# Side-chain swaps in a nanobody against acylphosphatase

The target was an acylphosphatase from Erysipelotrichia.

Target sequence: MVRKYYIFKGRVQGVGFRFTMYREATRLNLTGWVKNLYDGDVEACIQGDEQSINRLLKAMQSGHFIRIESMDVEELEVLPSESSFEMKN

Starting nanobody, numbered sequentially along the chain: QVQLQESGGGLVQPGGSLRLSCAASGRISSRAFDSWFRQAPGKEREFVATADVRTGNTFYADSVQGRFTVSRDNAKNTVYLQMNSLKPEDTAVYYCAIFDIDPSSTLDEYWGQGTQVTVSS

Computed backbone of the complex, before any changes:
């Protein structure tokens, strides 16, 4: 069980990135949230099994309309009470 | 196995409204997402709207927020996109897509063939 904070850069807004992440996180039983930044980047917190997080990231990079050019990663403390993955505005 | 058929597209003046329908034939799990995408001439296909079938939660692209509404009629197995206050930049082929995330599902996405929406004066 790990928790990670990401900033995704590239073609990540307007292309269903938040929906794709929400869908895949729900499939993989990950918790957290994803949110557009006003500068065109996307930020997310993703919590769960590290192997499942890696599978989610791989699925995001395979999207036809999504192009992740880079990502910043920061490790965070686990939030044991978090039970869902949310799309934020 | 699941077939999606869009309808309701057409020509409309700026400021007008259209309702798109997406009829699904076949079984879709309760763990699915009813989605709409669009593709304008010379552009990449872009996300428009989605509804989480299990929770009823909806999500919209910023460009259509407040103007478009996605809904579902479970009895008719049909997804709708209500498009209001249409603008010329909404001109595109609109695609219905359903994503099924049930762990037992062997196919996880279905796409319609698209319906043309043209907004011009």
């Amino acid at each position: 069980m790990v928790r990670k904070y990401y900033i995704f850069k590239g073609r990540v807004q307007g292309v269903g990135f938040r929906f794709t992440m929400y869908r895949e996180a729900t499939r993989l039983n990950l918790t957290g949230w994803v949110k557009n930044l006003y500068d065109g980047d996307v930020e997310a917190c993703i919590q769960g099994d590290e192997q499942s997080i890696n599978r989610l990231l791989k699925a995001m990079q395979s999207g036809h309309f999504i192009r992740i050019e880079s990502m910043d990663v920061e490790e965070l403390e686990v939030l044991p009470s978090e039970s869902s993955f949310e799309m934020k505005n | 196995q699941v077939q999606l058929q869009e309808s309701g597209g057409g020509l409309v003046q700026p400021g007008g409204s259209l309702r798109l329908s997406c009829a699904a034939s076949g079984r879709i799990s309760s763990r699915a997402f009813d989605s709409w995408f669009r593709q304008a001439p010379g552009k990449e296909r872009e996300f428009v709207a989605t509804a989480d079938v299990r929770t009823g939660n909806t999500f919209y692209a910023d460009s259509v927020q407040g103007r478009f509404t996605v809904s579902r009629d479970n009895a008719k197995n049909t997804v709708y996109l209500q498009m209001n206050s249409l603008k010329p930049e909404d001109t595109a082929v609109y695609y219905c897509a359903i994503f099924d995330i049930d762990p037992s599902s062997t196919l996880d996405e279905y796409w319609g063939q698209g319906t043309q929406v043209t907004v011009s004066s």

All structures and outcomes below are predictions from a structural model, and none was verified by measurement.

## 1. R31Y and D108P

With R31Y in CDR1 and D108P in CDR3, predicted affinity fell below that of the starting nanobody, which remained the parent. Binder D108 had formed a salt bridge with target R27, while binder R31 had only grazed target T26. The variant could not be placed reliably on the target. Proline removes the charge and restricts the loop's backbone, either of which may have mattered, but R31Y could also have contributed.

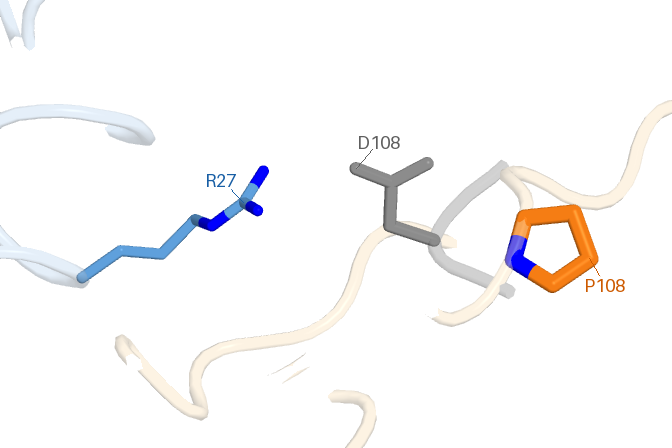
D108P beside target R27, with the old side chain in gray, the new one in orange and the target in blue. Each close-up shows one of several predicted models, with close polar atoms joined by dashes; some don't hold up in repeat predictions, and the text doesn't count them.

## 2. F33H, T50N and D100Q

Together, F33H, T50N and D100Q, one in each CDR, were predicted to be very harmful and were dropped. Binder F33 had rested against the target's helical residues F19, Y22 and R23, and binder T50 against F19. Binder D100 had hardly reached target R27. No dependable pose emerged, but more polar side chains plausibly made a poorer cover for the ring of target F19.

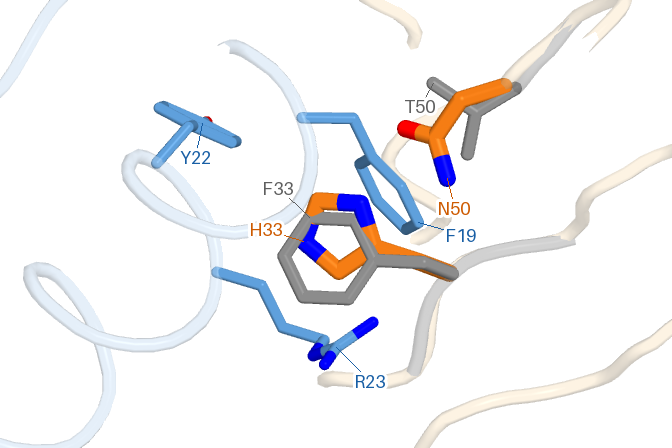
F33H and T50N near target F19, Y22 and R23, with the variant laid onto the parent's pose.

## 3. R31H, D52Y and I101L

Predicted affinity fell with R31H, D52Y and I101L, so the parent stayed. In CDR2, binder Y52 leaned on target T26, where the aspartate had hydrogen-bonded to target Y22. In CDR3, L101 kept isoleucine's contacts with target T26 and R27 but missed R23. Binder H31 made no lasting contact. Either the lost bond or the reduced packing could explain the result.

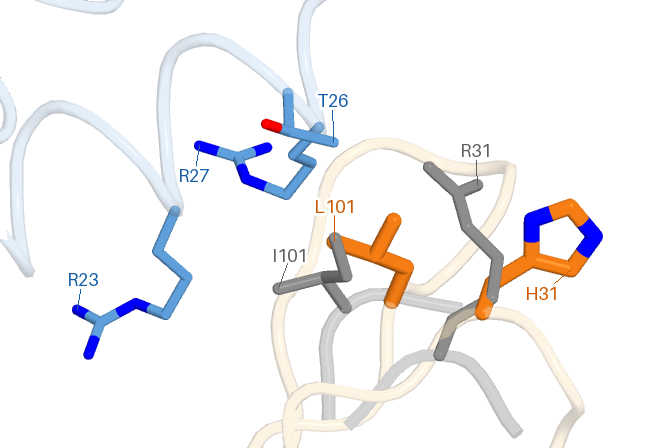
I101L and R31H with target R23, T26 and R27.

## 4. D52I

On its own, D52I made predicted affinity fall sharply, and it was discarded. Isoleucine cannot make the aspartate's hydrogen bond to target Y22, and the model found no convincing complex. A branched, wholly nonpolar side chain may be a poor neighbour for that tyrosine's hydroxyl.

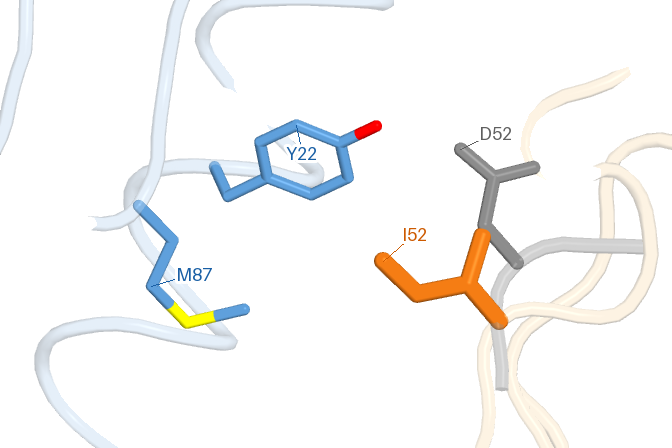
D52I with target Y22 and M87.

## 5. F59W and I101Y

The pair F59W and I101Y was predicted to be strongly harmful and was not kept. Binder F59, in CDR2, had lain against target R18 and M87, and binder I101 against target R23, T26 and R27. Both swaps added bulk where the surfaces already met. Crowding was therefore plausible, although the pose was too uncertain to show it or to implicate one swap.

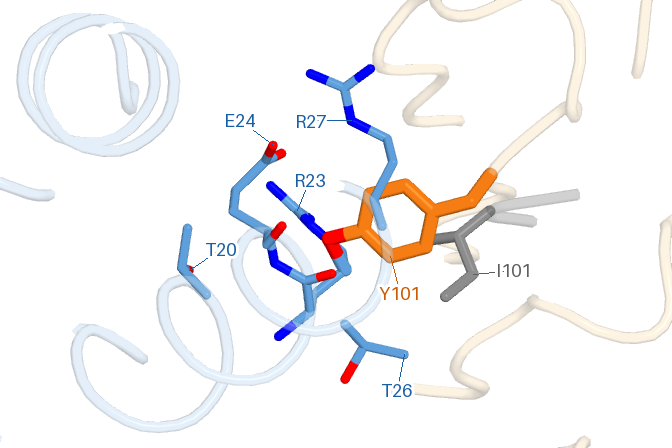
I101Y among target T20, R23, E24, T26 and R27.

## 6. S105N

Predicted affinity rose with S105N in CDR3, and this design became the parent. The serine had made no consistent contact. The asparagine lay against target R27, with hydrogen bonds involving both its own backbone and the arginine's. Binder L107 also gained contact with target R23, while binder I101 drew away from target R23 and T26. The loop seemed to have resettled with a better hold on the helix.

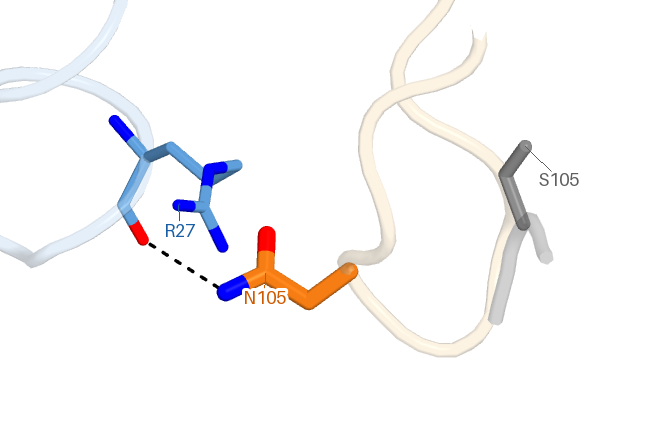
S105N beside target R27, with the old binder laid onto the new pose.

## 7. F33L, N57K and F59Y

The combination of F33L, N57K and F59Y was predicted to be helpful, and all were carried forward. Binder L33 still covered target F19, Y22 and R23, so those contacts did not require a ring. In CDR2, N57 had merely brushed target Y22, whereas K57 formed a salt bridge with target E86. Binder Y59 extended that position's contact from target M87 to Y22 and E86, spanning helix and strand.

Elsewhere, binder R31 gained hydrogen bonds to target N29 and the backbone of target T26. In the framework, E44 replaced F37 and R45 against target F65, and F47 left target G16. The gain could not be assigned to any one swap.

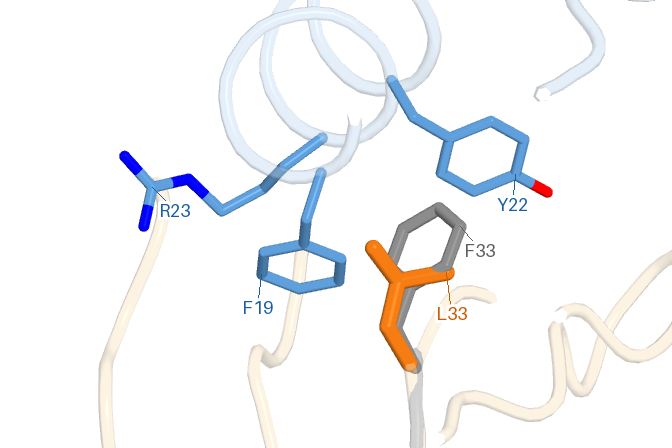
F33L with target F19, Y22 and R23, the old binder overlaid on the new pose.

## 8. Y59F and N105G

A steep fall in predicted affinity followed Y59F and N105G, and the parent was retained. The nanobody adopted a different pose. Binder N105 had made a backbone hydrogen bond to target R27, but G105 only skimmed target K58, A59 and S62. Binder F59 kept target Y22 and M87 while exchanging E86 for F19. The missing hydroxyl and a more flexible loop may jointly have favored the shift.

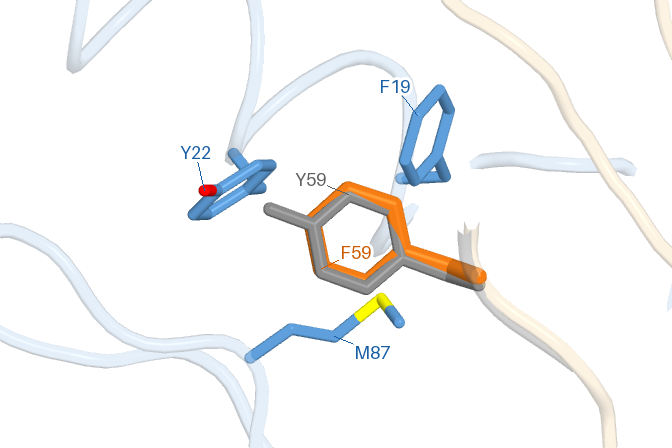
Y59F with target F19, Y22 and M87, the old binder overlaid on the new pose.

## 9. L107K

The CDR3 swap L107K was predicted to be harmful and was left behind. The leucine had nestled against target R23 and R27, but the lysine found no stable partner. Leucine can cover the hydrocarbon stems of arginines, whereas lysine was probably repelled by their charge.

Target R27 gained a backbone hydrogen bond with binder D100 and a salt bridge with binder D108. However, binder R31 lost its bonds to target T26 and N29, and binder D62 lost its salt bridge with target R18.

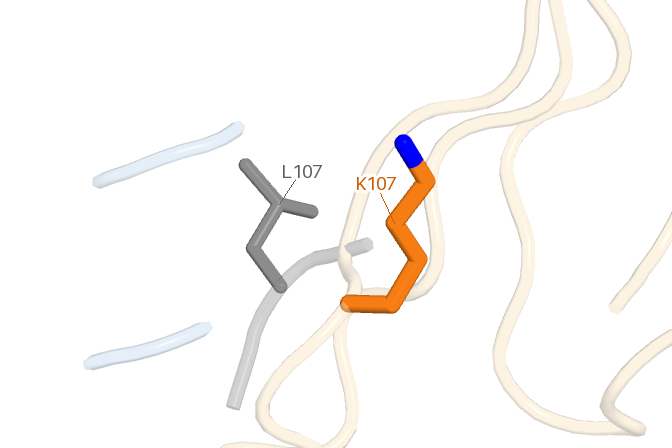
L107K with the old binder laid onto the new pose and no target residue near enough to draw.

## 10. L33M

Predicted affinity was essentially unchanged by L33M, and the parent kept its leucine. The methionine held target Y22 and R23 and reached T26 in place of F19, while binder D52 stopped resting against target Y22. This CDR1 position appeared to tolerate hydrophobic side chains of different shapes.

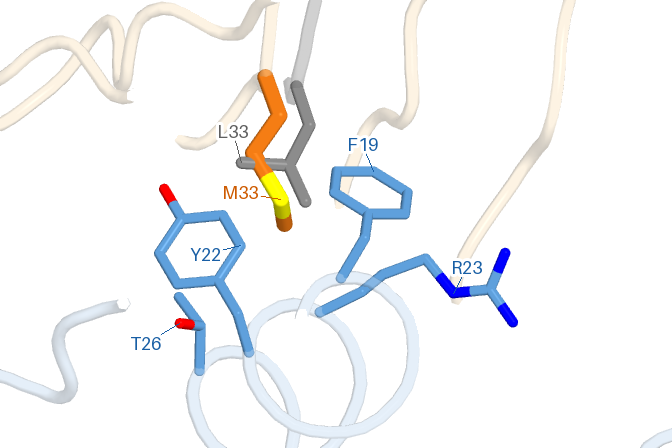
L33M with target F19, Y22, R23 and T26.

## 11. Y59W

With Y59W, predicted affinity fell a long way, and the swap was dropped. The tryptophan retained contact with target Y22, E86 and M87, and even added a hydrogen bond to the backbone of M87. These local contacts did not explain the fall. Binder D62 lost its salt bridge with target R18, perhaps a sign that the larger ring disturbed its surroundings.

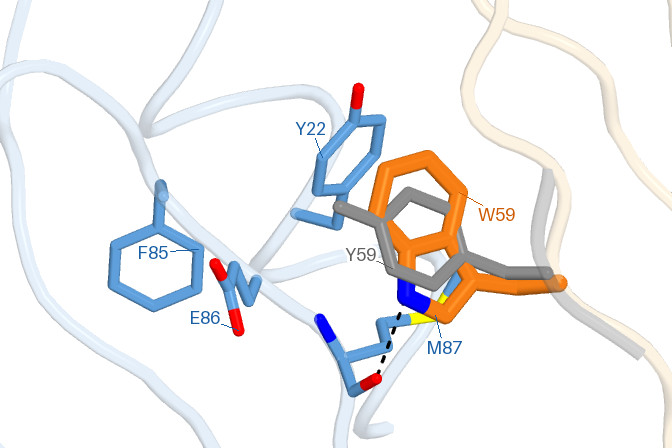
Y59W with target Y22, F85, E86 and M87.

## 12. Y59I and F99W

The design carrying Y59I and F99W showed a large fall in predicted affinity and did not replace the parent. Binder I59 touched target Y22 and M87 but no longer E86. In CDR3, W99 met target F19 and R23, as the phenylalanine had. The salt bridge from binder D62 to target R18 disappeared, as did a hydrogen bond from binder Q65 to target N89. Isoleucine may have been too short, or tryptophan too bulky.

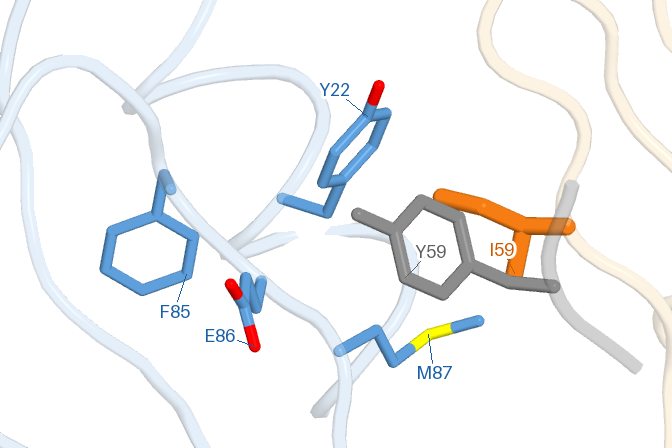
Y59I with target Y22, F85, E86 and M87.

## 13. Y59F

Made alone, Y59F was predicted to be harmful, so the tyrosine stayed. Without the hydroxyl, the ring lay against target R18 and M87 and left Y22 and E86. Binder R31 also lost its bond to target N29, and binder I101 its contact with target T26. This design isolated the value of the hydroxyl, which may help orient the ring between helix and strand.

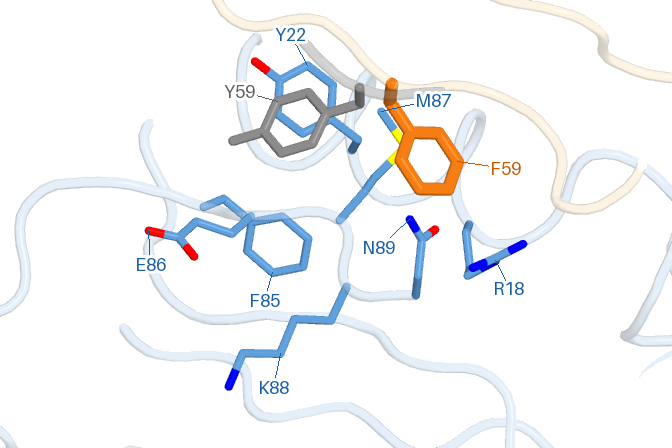
Y59F with target R18, Y22 and the stretch from F85 to N89.

## 14. D52Q and T106S

Predicted affinity rose with D52Q and T106S, and both entered the parent. Binder D52 had hydrogen-bonded to and rested on target Y22, whereas Q52 only grazed Y22 and T26. In CDR3, S106 lightly touched target R27, where the threonine had made no regular contact.

Binder R31 gained a hydrogen bond to the backbone of target R27, and binder T50 settled against target Y22. Meanwhile, binder K57, D62 and Q65 lost their polar links to target E86, R18 and N89, respectively. The contacts did not clearly explain the gain, though glutamine may have let its neighbours fit better while keeping the site polar.

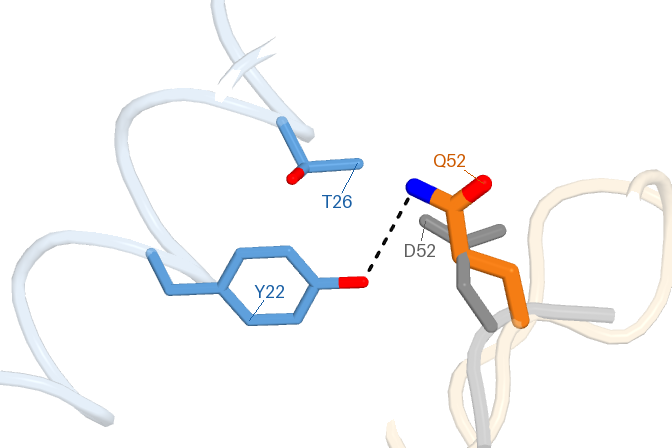
D52Q with target Y22 and T26.

## 15. L33P, N105A and L107V

Taken together, L33P, N105A and L107V were predicted to be severely harmful, and none was kept. Binder L33 had covered target Y22 and R23, binder N105 had held target R27, and binder L107 had lain against both arginines. The variant had no trustworthy pose. Proline may have distorted CDR1, and the shorter CDR3 side chains may have left the arginines uncovered.

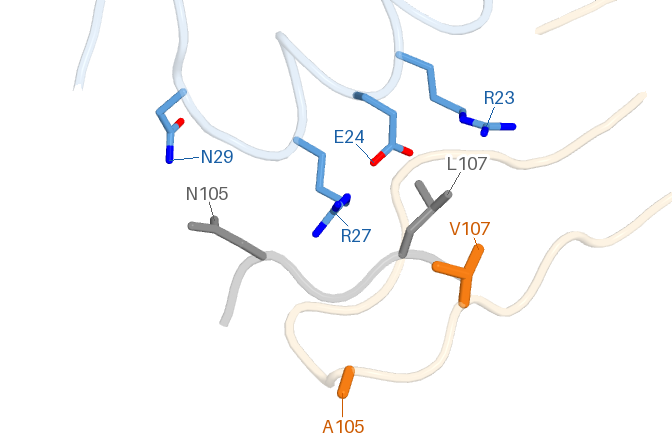
L107V and N105A near target R23, E24, R27 and N29, with the variant laid onto the parent's pose.

## 16. F99Y and N105G

The swaps F99Y and N105G were predicted to be harmless but brought no clear gain, so the parent stood. Binder Y99 kept the contacts with target F19 and R23. Binder G105 lost its packing against target R27 but preserved the backbone hydrogen bond, which needs no side chain. Binder I101 left target T26, and binder E109 lost its salt bridge with target R23. Set beside design 8, this suggested that the effect of glycine depended on the rest of the sequence.

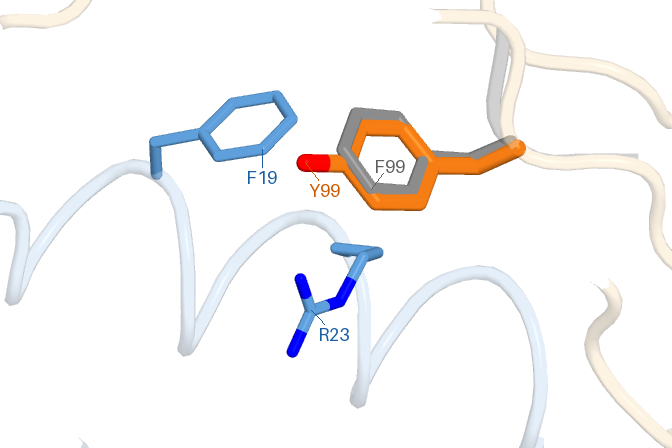
F99Y with target F19 and R23.

## The final design and what the target favors

Design 14 was the best overall, carrying F33L, D52Q, N57K, F59Y, S105N and T106S. Its predicted affinity was far above that of the starting nanobody, and its interface was modelled with confidence.

Final sequence: QVQLQESGGGLVQPGGSLRLSCAASGRISSRALDSWFRQAPGKEREFVATAQVRTGKTYYADSVQGRFTVSRDNAKNTVYLQMNSLKPEDTAVYYCAIFDIDPSNSLDEYWGQGTQVTVSS

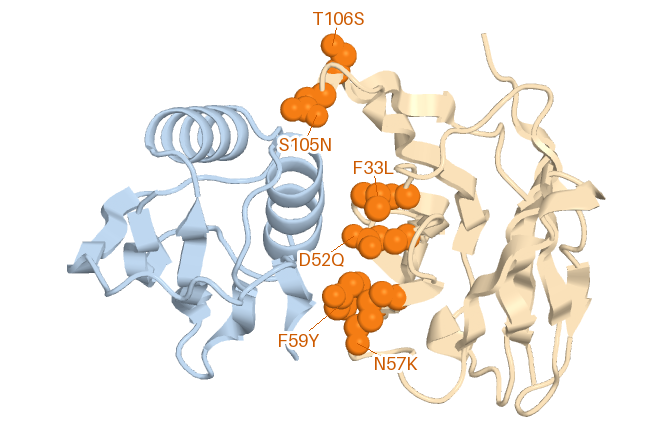
The final complex, with the target in pale blue, the binder in pale orange and the side chains that differ from the start as orange spheres.

The predictions favored a hydrophobic cover over the target's helical residues F19, Y22, R23, T26 and R27. Binder L33, T50, F99, I101 and L107 supplied it, along with framework F37 and F47. Binder position 33 accepted leucine or methionine, and position 99 accepted tyrosine alongside N105G. At binder position 59, tyrosine bridged target Y22, E86 and M87 and was preferred to phenylalanine and especially tryptophan.

The favored design surrounded this cover with polar contacts. Binder R31 bonded to target N29 and the backbone of target T26 and R27, binder N105 held target R27 through its backbone, and binder E109 paired with target R23. At binder position 52, polar aspartate or glutamine appeared suitable, and isoleucine did not.

The predictions argued against a positive charge at binder position 107, beside the target's arginines. Less certainly, because the swaps came in groups, they also disfavored proline at binder positions 33 and 108, more polar residues over target F19, and extra bulk at binder positions 99 (tryptophan) and 101 (tyrosine).